The target is a transcription activator effector binding protein from Sphingobacteriaceae.

Target sequence: MKNQIIHSFPVIGITVRTSNADGSAAKDIPELWDRFWSANIAAQIPGVISNDVYSIYTAYDGDYTQPYTTLIGYRVENLDHIPEGLSGLLIEGGSYQQRSVKGNLLKGVVFDAWVDIWNSDIPRAYTSDFEVYGEKAQNPEDAVVDIYLSVKL

Starting binder, a nanobody numbered sequentially along its chain: QVQLVESGGGLVQAGGSLRLSCAASGFRFSILIVYWYRQAPGKEREWVAAIFPNSDVTRYADSVKGRFTISRDNAKNTVYLQMNSLKPEDTAVYYCNVLLALSYLPPYNYWGQGTQVTVSA

The two are predicted to dock like this:
């Protein structure tokens, strides 16, 4: 695994405030994905510049054991016009550790990757972390998802 | 097969103490977040405490902070809930739970039978 520099970029999507400590994330995050698809959120986002779907973890109260915000959305041109009910976020530029996850999304391959991250000694910055569901993630039974972890230099 | 077995419940007078145990087989507690929940008659199940992997960081519901302590013995693959200064409102069936990514089902579907705690006035 190696660090890379990512420049700041804007995203628009829907959010939920959640936590791993009380188990609410296991309900809140799947429900946020269901809202994302069932409410056709993609059609409501102006200025989308990529078909990649972003799942973003941000606004941590500390680390992964404390509350945080999840955003599901798209990378956009700018944050000038945020539709009612949606949220905008500027992903902070900086150093990120990237890893690719391959497998069946419906069998929890992304969750397994997060378990590995929690049990590692990665120097996480806890600004924003994100998962990218691009062209290689289109078949959920055999998907490649890129995970980006904000890290300290 | 994953199994969770709770034990240590019982009847105790207010102000007393109990220690609950949760033994796991089929997976290792050491790498997962482990939870205690409770459910009083006619009420929804509520979160009580959590213990996180590696650092043994602990978190508690406000209603039990300072009275309950969650702990883990990785060699025995067991998690404990020490309950002190018990109150009648702590009366409930207590369940342990883990987030399991090995199942297509939501992690809340994996619960043991629970252990009854009854606190008399």

All structures and binding effects described here are computed rather than measured.

## Design 1: p.Ile33Leu

The binder's Ile33, in CDR1, rests against target Trp118 and is replaced by leucine. The modeled complex suggests that p.Ile33Leu greatly loosens binding relative to the starting binder. No reliable pose emerges. Since the two side chains are isomers, shape probably matters here as well as hydrophobicity.

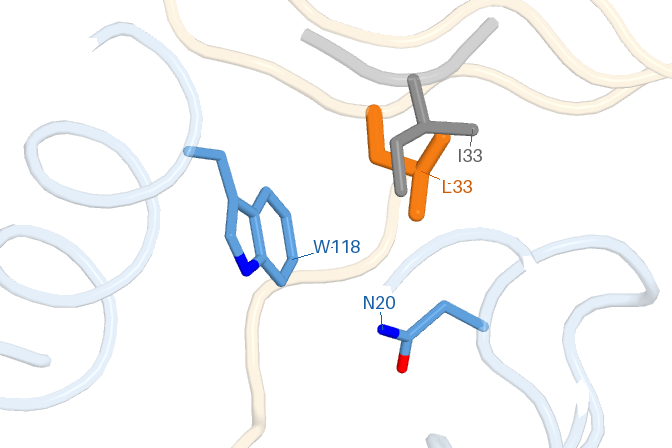
The p.Ile33Leu replacement, with the old side chain in gray, the new one in orange and target Asn20 and Trp118 in blue. The close-ups each come from a single predicted structure, whose polar contacts are dashed; the text follows the consensus of the predictions, so the two can differ.

## Design 2: p.Pro53Gly

In CDR2, glycine replaces Pro53, which only grazes target Tyr64, Trp118 and Asn119. With p.Pro53Gly, the complex is predicted to be far less stable, and its arrangement is uncertain. Such light contacts hardly explain the loss, so proline may serve mainly to restrain the loop's backbone.

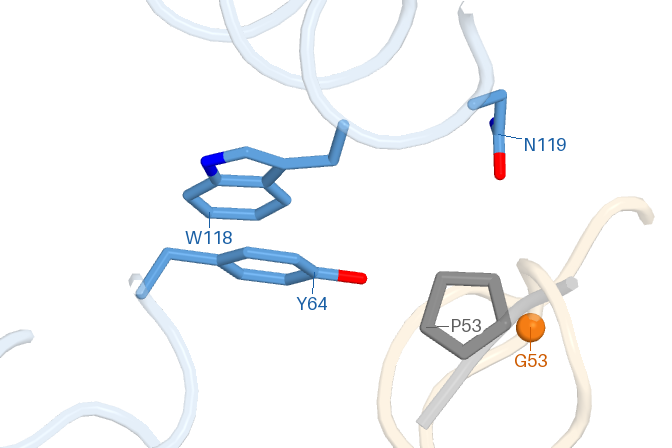
The p.Pro53Gly replacement near target Tyr64, Trp118 and Asn119.

## Design 3: p.Ile31Tyr

Tyrosine replaces CDR1 Ile31, which lies against target Asn119 and hydrogen-bonds to it through the backbone. The change is predicted to help binding, and this design becomes the current lead. Tyr31 keeps both interactions and also reaches target Val115. Broader coverage of this helix plausibly outweighs two losses elsewhere: binder Tyr35's contact with target Ala21, and binder Tyr37's hydrogen bond to the target's Asp22 backbone.

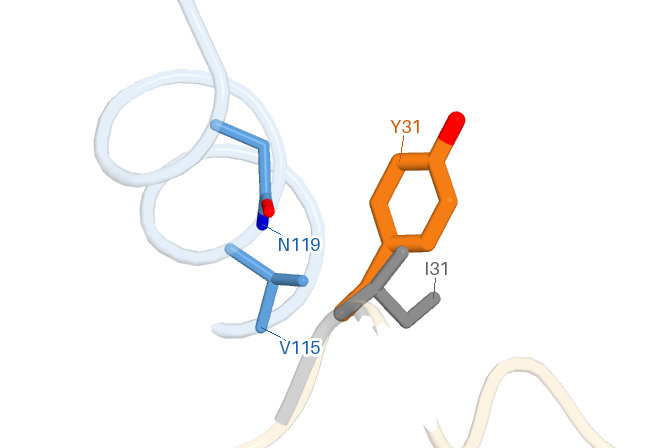
The p.Ile31Tyr replacement beside target Val115 and Asn119.

## Design 4: p.Phe52Tyr

CDR2 Phe52, nestled among target Asn20, Ala21, Tyr64 and Thr65, gains a hydroxyl by becoming tyrosine. The variant is expected to bind much worse than the current lead, and cannot be placed reliably on the target. The site may have neither room nor a hydrogen-bonding partner for a polar group on the ring.

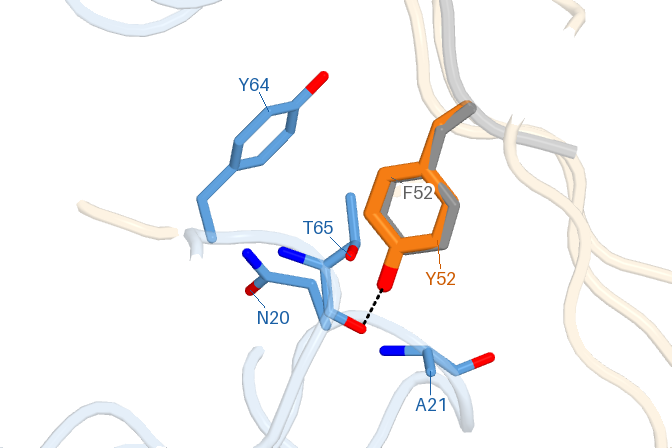
The p.Phe52Tyr replacement among target Asn20, Ala21, Tyr64 and Thr65.

## Design 5: p.Asn54Lys

Lysine replaces CDR2 Asn54, which in the current lead only brushes target Trp118, Asn119 and Ser120. The variant's predicted affinity comes out ahead, and the replacement is carried forward. Lys54 lies along target Asn119 and Ser120 and forms a salt bridge with Asp121, although binder Pro107 loses contact with target Ala26. The likely advantage is a positive charge on a side chain long enough to reach the acidic residue.

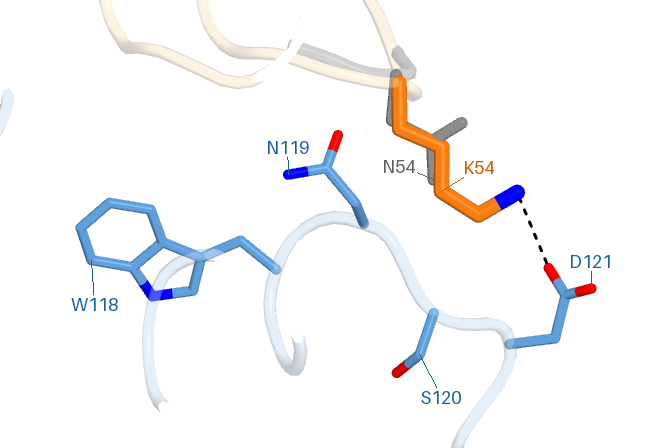
The p.Asn54Lys replacement with target Trp118, Asn119, Ser120 and Asp121.

## Design 6: p.Ile33Trp

The binder's Ile33, still against target Trp118, is exchanged for tryptophan. This variant is predicted to bind far less tightly than the current lead, and no dependable complex is obtained. Taken with the leucine result, this suggests a closely fitted space that suits isoleucine's β-branched shape and tolerates neither different branching nor a bulky ring.

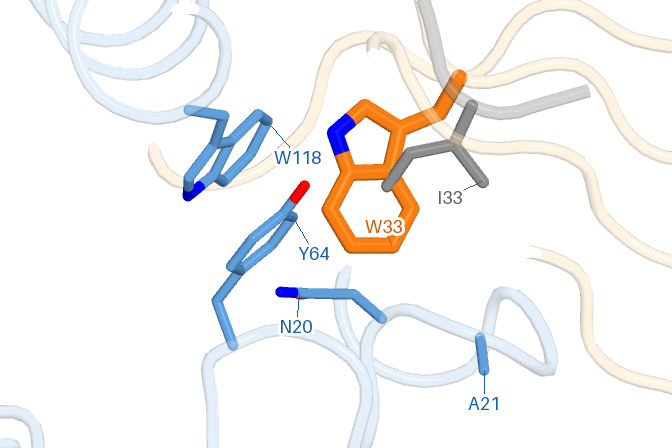
The p.Ile33Trp replacement with target Asn20, Ala21, Tyr64 and Trp118.

## Design 7: p.Pro53Val

Valine replaces the binder's Pro53, which now rests on target Asn119. Modeling suggests that p.Pro53Val greatly loosens binding relative to the current lead. The pose is again unresolved. Valine restores the nonpolar bulk that glycine lacks, yet neither substitutes for proline, which supports a role for the ring in shaping CDR2.

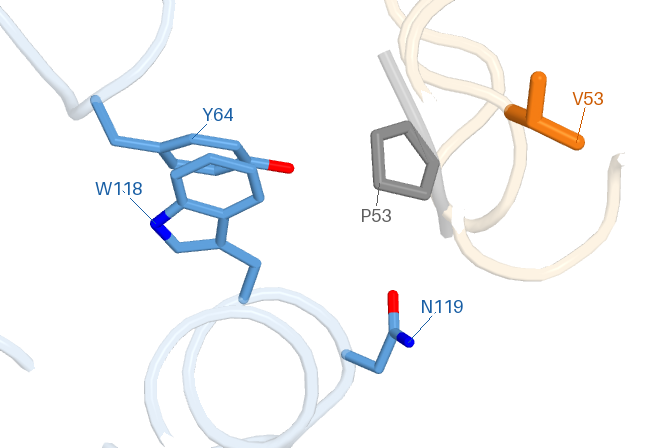
The p.Pro53Val replacement near target Tyr64, Trp118 and Asn119.

## Design 8: p.Pro106Tyr

In CDR3, tyrosine replaces Pro106, which has no consistent contact with the target. Assuming the binder acquires p.Pro106Tyr, the complex is expected to be more stable, and this design becomes the current lead. Tyr106 only skims target Pro30, while binder Pro53 gains contact with target Trp118 and binder Leu102 leaves target Ala25. The direct contact explains little, so the benefit may come from the loop settling differently without proline.

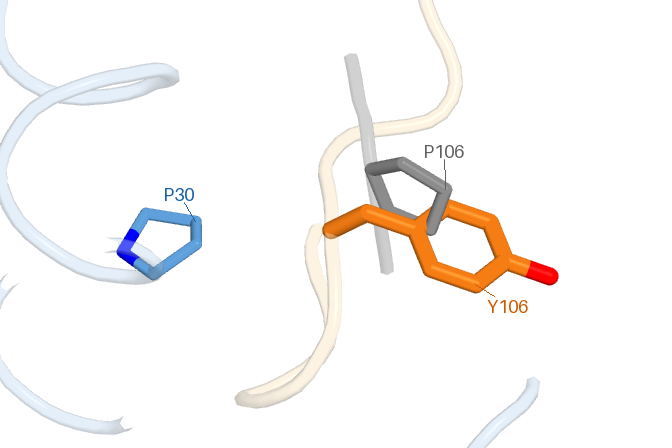
The p.Pro106Tyr replacement near target Pro30.

## Design 9: p.Tyr104Pro

CDR3 Tyr104, which lies against target Trp33, Leu105 and Leu106, becomes proline. The change is predicted to hurt binding and is not kept. Pro104 retains only a faint touch on target Leu105, and binder Leu102 separates from target Phe111. Proline probably covers too little of this hydrophobic patch and may also distort the loop.

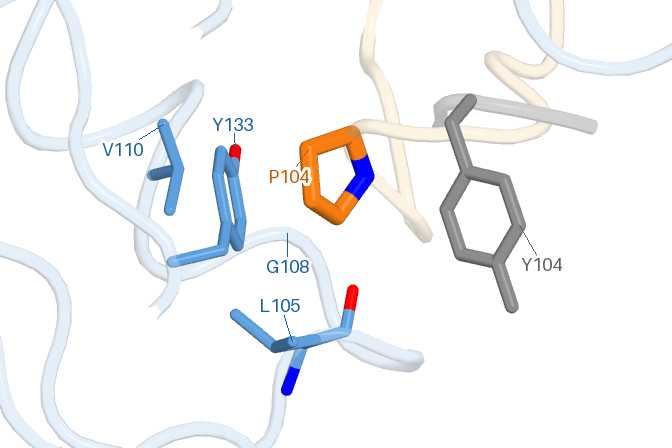
The p.Tyr104Pro replacement, with the old binder overlaid on the new pose, and target Leu105, Gly108, Val110 and Tyr133.

## Design 10: p.Val57Tyr

Tyrosine replaces CDR2 Val57, a neighbor of target Thr65. The variant is expected to bind much worse than the current lead. Tyr57 keeps that contact and hydrogen-bonds to target Gln66, while binder Tyr104 reaches target Tyr133. However, binder Arg59 loses a hydrogen bond to target Thr65, and binder Pro53 leaves target Trp118. The larger ring may unseat CDR2, costing more than its new bond returns.

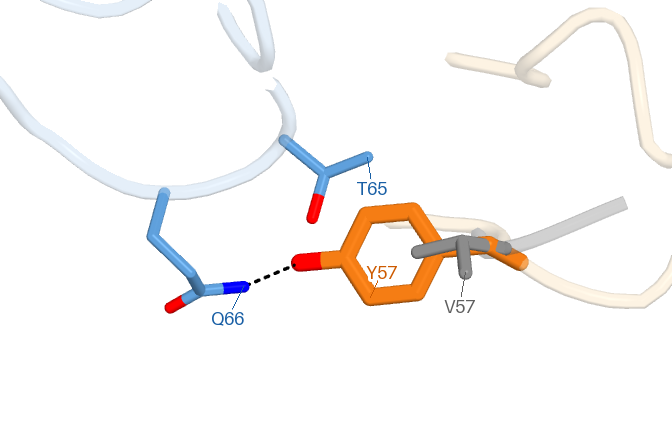
The p.Val57Tyr replacement beside target Thr65 and Gln66.

## Design 11: p.Tyr35Phe

CDR1 Tyr35 hydrogen-bonds to the backbone of target Asn20 and rests on Gly23, and its replacement by phenylalanine removes only the hydroxyl. The variant's predicted affinity falls behind that of the current lead. Phe35 touches target Ala21 and Gly23 but cannot form the hydrogen bond, which is the likeliest source of the loss.

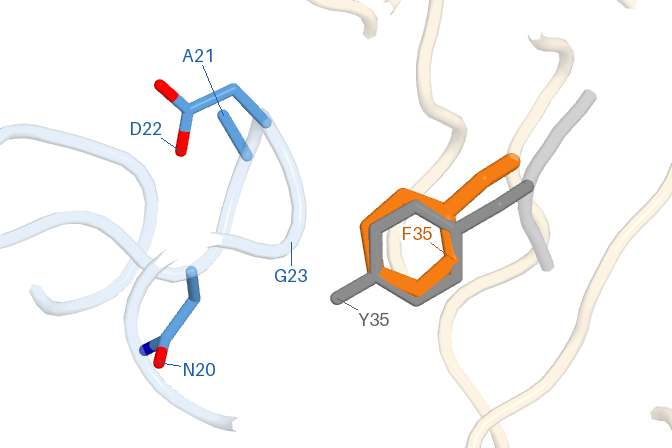
The p.Tyr35Phe replacement against target Asn20, Ala21, Asp22 and Gly23.

## Design 12: p.Phe52His

Histidine replaces the binder's Phe52 at its site among target Asn20, Ala21, Tyr64 and Thr65. This variant is predicted to bind far less tightly than the current lead, with no trustworthy pose. Histidine is smaller than phenylalanine and tyrosine larger, but both add polarity, so the site appears to require a nonpolar ring of the original size.

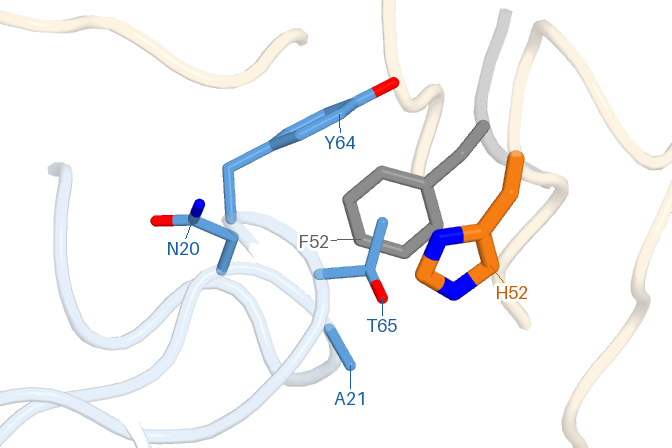
The p.Phe52His replacement among target Asn20, Ala21, Tyr64 and Thr65.

## Design 13: p.Tyr35Thr

Threonine replaces the binder's Tyr35, which bonds to the target's Asn20 backbone and covers Gly23. The modeled complex suggests much looser binding than in the current lead. Thr35 just grazes target Ala21. New contacts from binder Ile33 to target Asn20 and binder Arg59 to target Gln66 do not compensate, nor does a hydrogen bond from binder Tyr104 to target Trp37. Threonine is presumably too short to supply either tyrosine's hydrogen bond or its packing.

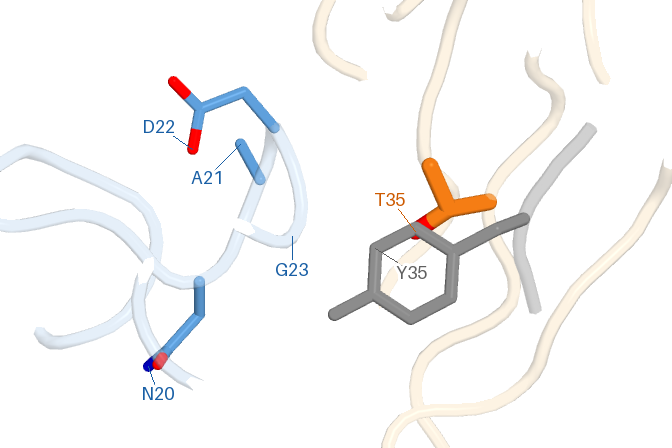
The p.Tyr35Thr replacement near target Asn20, Ala21, Asp22 and Gly23.

## Design 14: p.Val34Met and p.Leu102Gly

Methionine replaces CDR1 Val34, which makes no lasting target contact, and glycine replaces CDR3 Leu102, which lies against target Ala26, Pro30 and Phe111. With both replacements, the complex is expected to be more stable, and the pair enters the current lead.

Met34 likewise makes no lasting contact, and Gly102 only brushes target Leu106, Lys107 and Gly108. Binder Tyr104 leaves target Trp33 but forms a backbone-to-backbone hydrogen bond with target Leu106. Binder Ala101 also meets target Gly108, and binder Arg59 meets target Gln66. Glycine may let CDR3 settle along the target loop, but neither replacement is tested alone, so the credit cannot be assigned.

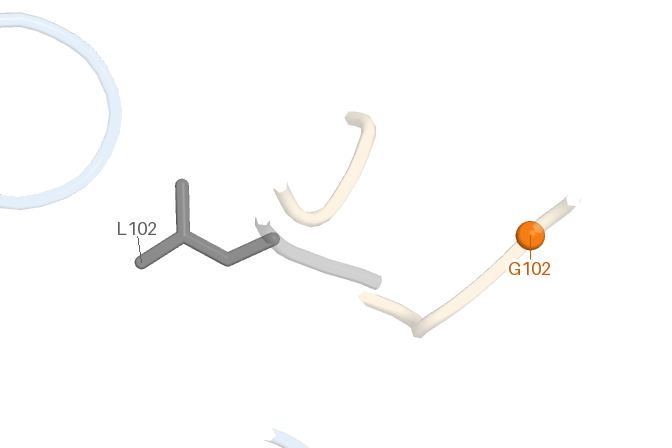
The p.Leu102Gly replacement, with the old binder overlaid on the new pose and no target residue near enough to be drawn.

## Design 15: p.Tyr35Leu

The binder's Tyr35, still bonded to the target's Asn20 backbone and touching Gly23, becomes leucine. The change is predicted to hurt binding, so tyrosine stays. Leu35 contacts target Asp22 instead. Binder Leu99 shifts from target Phe111 to Asn20 and Gly23, and binder Leu32 picks up Phe111. The contact of binder Ala101 with target Gly108 and the backbone bond of binder Tyr104 both disappear. All three substitutes for Tyr35 lose the bond to Asn20, the probable common cause, while the bulk of leucine and phenylalanine may limit the damage.

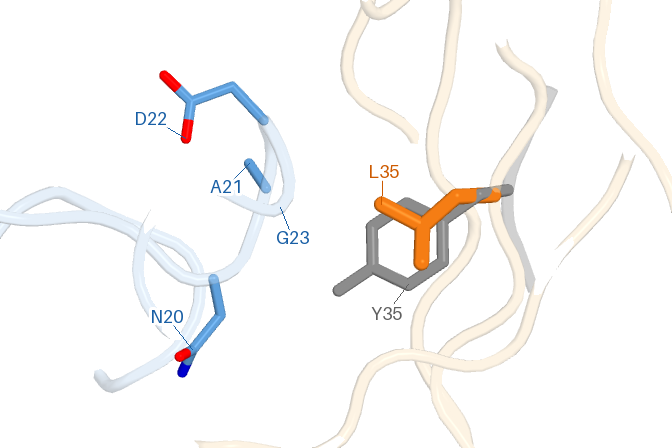
The p.Tyr35Leu replacement near target Asn20, Ala21, Asp22 and Gly23.

## Design 16: p.Lys54Asn and p.Leu105Phe

The binder's Lys54, which touches target Asn119 and Ser120 and pairs with Asp121, reverts to asparagine. Its CDR3 Leu105, which meets the target's Leu105 and Leu106, becomes phenylalanine. The variant is expected to bind about as well as the current lead, which is retained.

Asn54 has no steady contact, while Phe105 keeps both leucine partners. Binder Pro53 loses target Trp118, and binder Arg59 loses target Gln66. Either phenylalanine offsets the missing salt bridge or that bridge now matters less, and the paired replacements cannot distinguish these explanations.

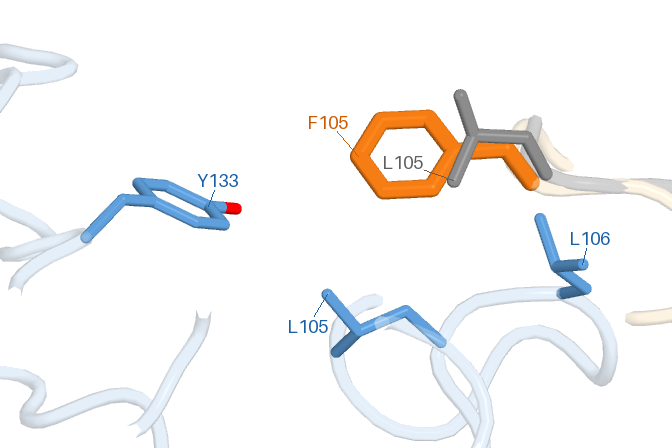
The p.Leu105Phe replacement with target Leu105, Leu106 and Tyr133.

## Design 17: p.Leu32Tyr and p.Asn109Tyr

Tyrosines replace CDR1 Leu32, which rests on target Val115, and CDR3 Asn109, which grazes target Ala26. The variant's predicted affinity comes out behind the current lead's, and neither replacement is kept.

Tyr32 still touches target Val115. Tyr109 hydrogen-bonds to the target's Gly23 backbone and, along with binder Pro107, contacts target Ala26. However, binder Arg28 loses its salt bridge to target Asp116, binder Pro53 leaves target Trp118, and the two Leu105 residues separate. The added bulk may shift the binder, although neither tyrosine can be blamed individually.

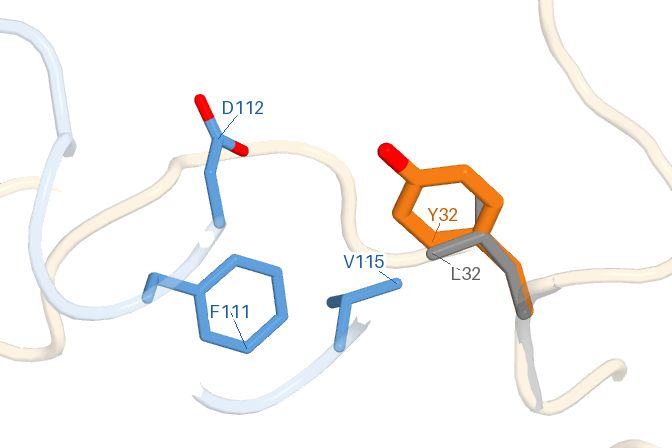
The p.Leu32Tyr replacement with target Phe111, Asp112 and Val115.

## What the predictions favor

The best binder overall is design 14, which carries p.Ile31Tyr, p.Val34Met, p.Asn54Lys, p.Leu102Gly and p.Pro106Tyr. It is predicted to bind far better than the starting nanobody, through a confidently modeled interface.

Final sequence: QVQLVESGGGLVQAGGSLRLSCAASGFRFSYLIMYWYRQAPGKEREWVAAIFPKSDVTRYADSVKGRFTISRDNAKNTVYLQMNSLKPEDTAVYYCNVLLAGSYLYPYNYWGQGTQVTVSA

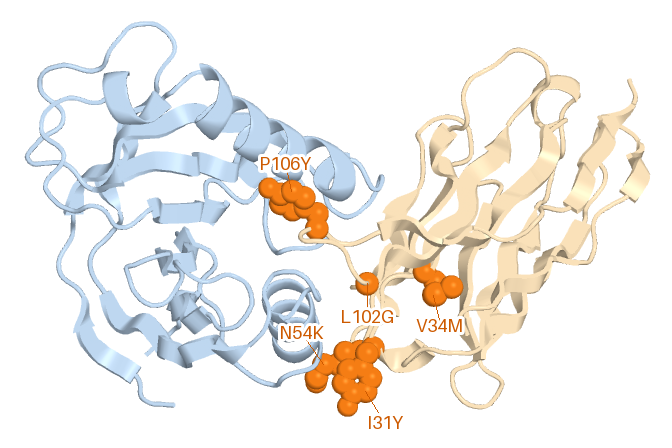
The final complex, with the target in pale blue, the binder in pale orange and side chains that differ from the start as orange spheres.

At the target's Asn20–Gly23 loop and neighboring Tyr64–Gln66, the predictions favor a nonpolar phenylalanine at binder position 52, a tyrosine at 35 for its hydrogen bond, and a compact valine at 57. Binder Tyr37, Trp47 and Arg59 add hydrogen bonds here, although none is varied.

Along the target helix bearing Val115, Trp118 and Asn119, they favor tyrosine at binder position 31, isoleucine at 33 and proline at 53. Binder Arg28 and Lys54 pair with target Asp116 and Asp121, respectively, though the arginine is untested and the lysine may be dispensable.

In CDR3, the favored binder has Tyr104 backbone-bonded to target Leu106, a hydrophobic residue at 105 against the target's leucines, and Tyr106 on target Pro30 and Trp33. Its Leu99 and Pro107 cover target Phe111, while Gly102 is supported only in combination with Met34.

The predictions argue against polar rings at binder position 52, reshaped side chains at 33, a bulky ring at 57, proline at 104, and the loss of Pro53 or Tyr35. Even conservative replacements at 33 and 52 are predicted to be very costly, whereas the modeled gains come mostly from positions with light or incomplete contacts.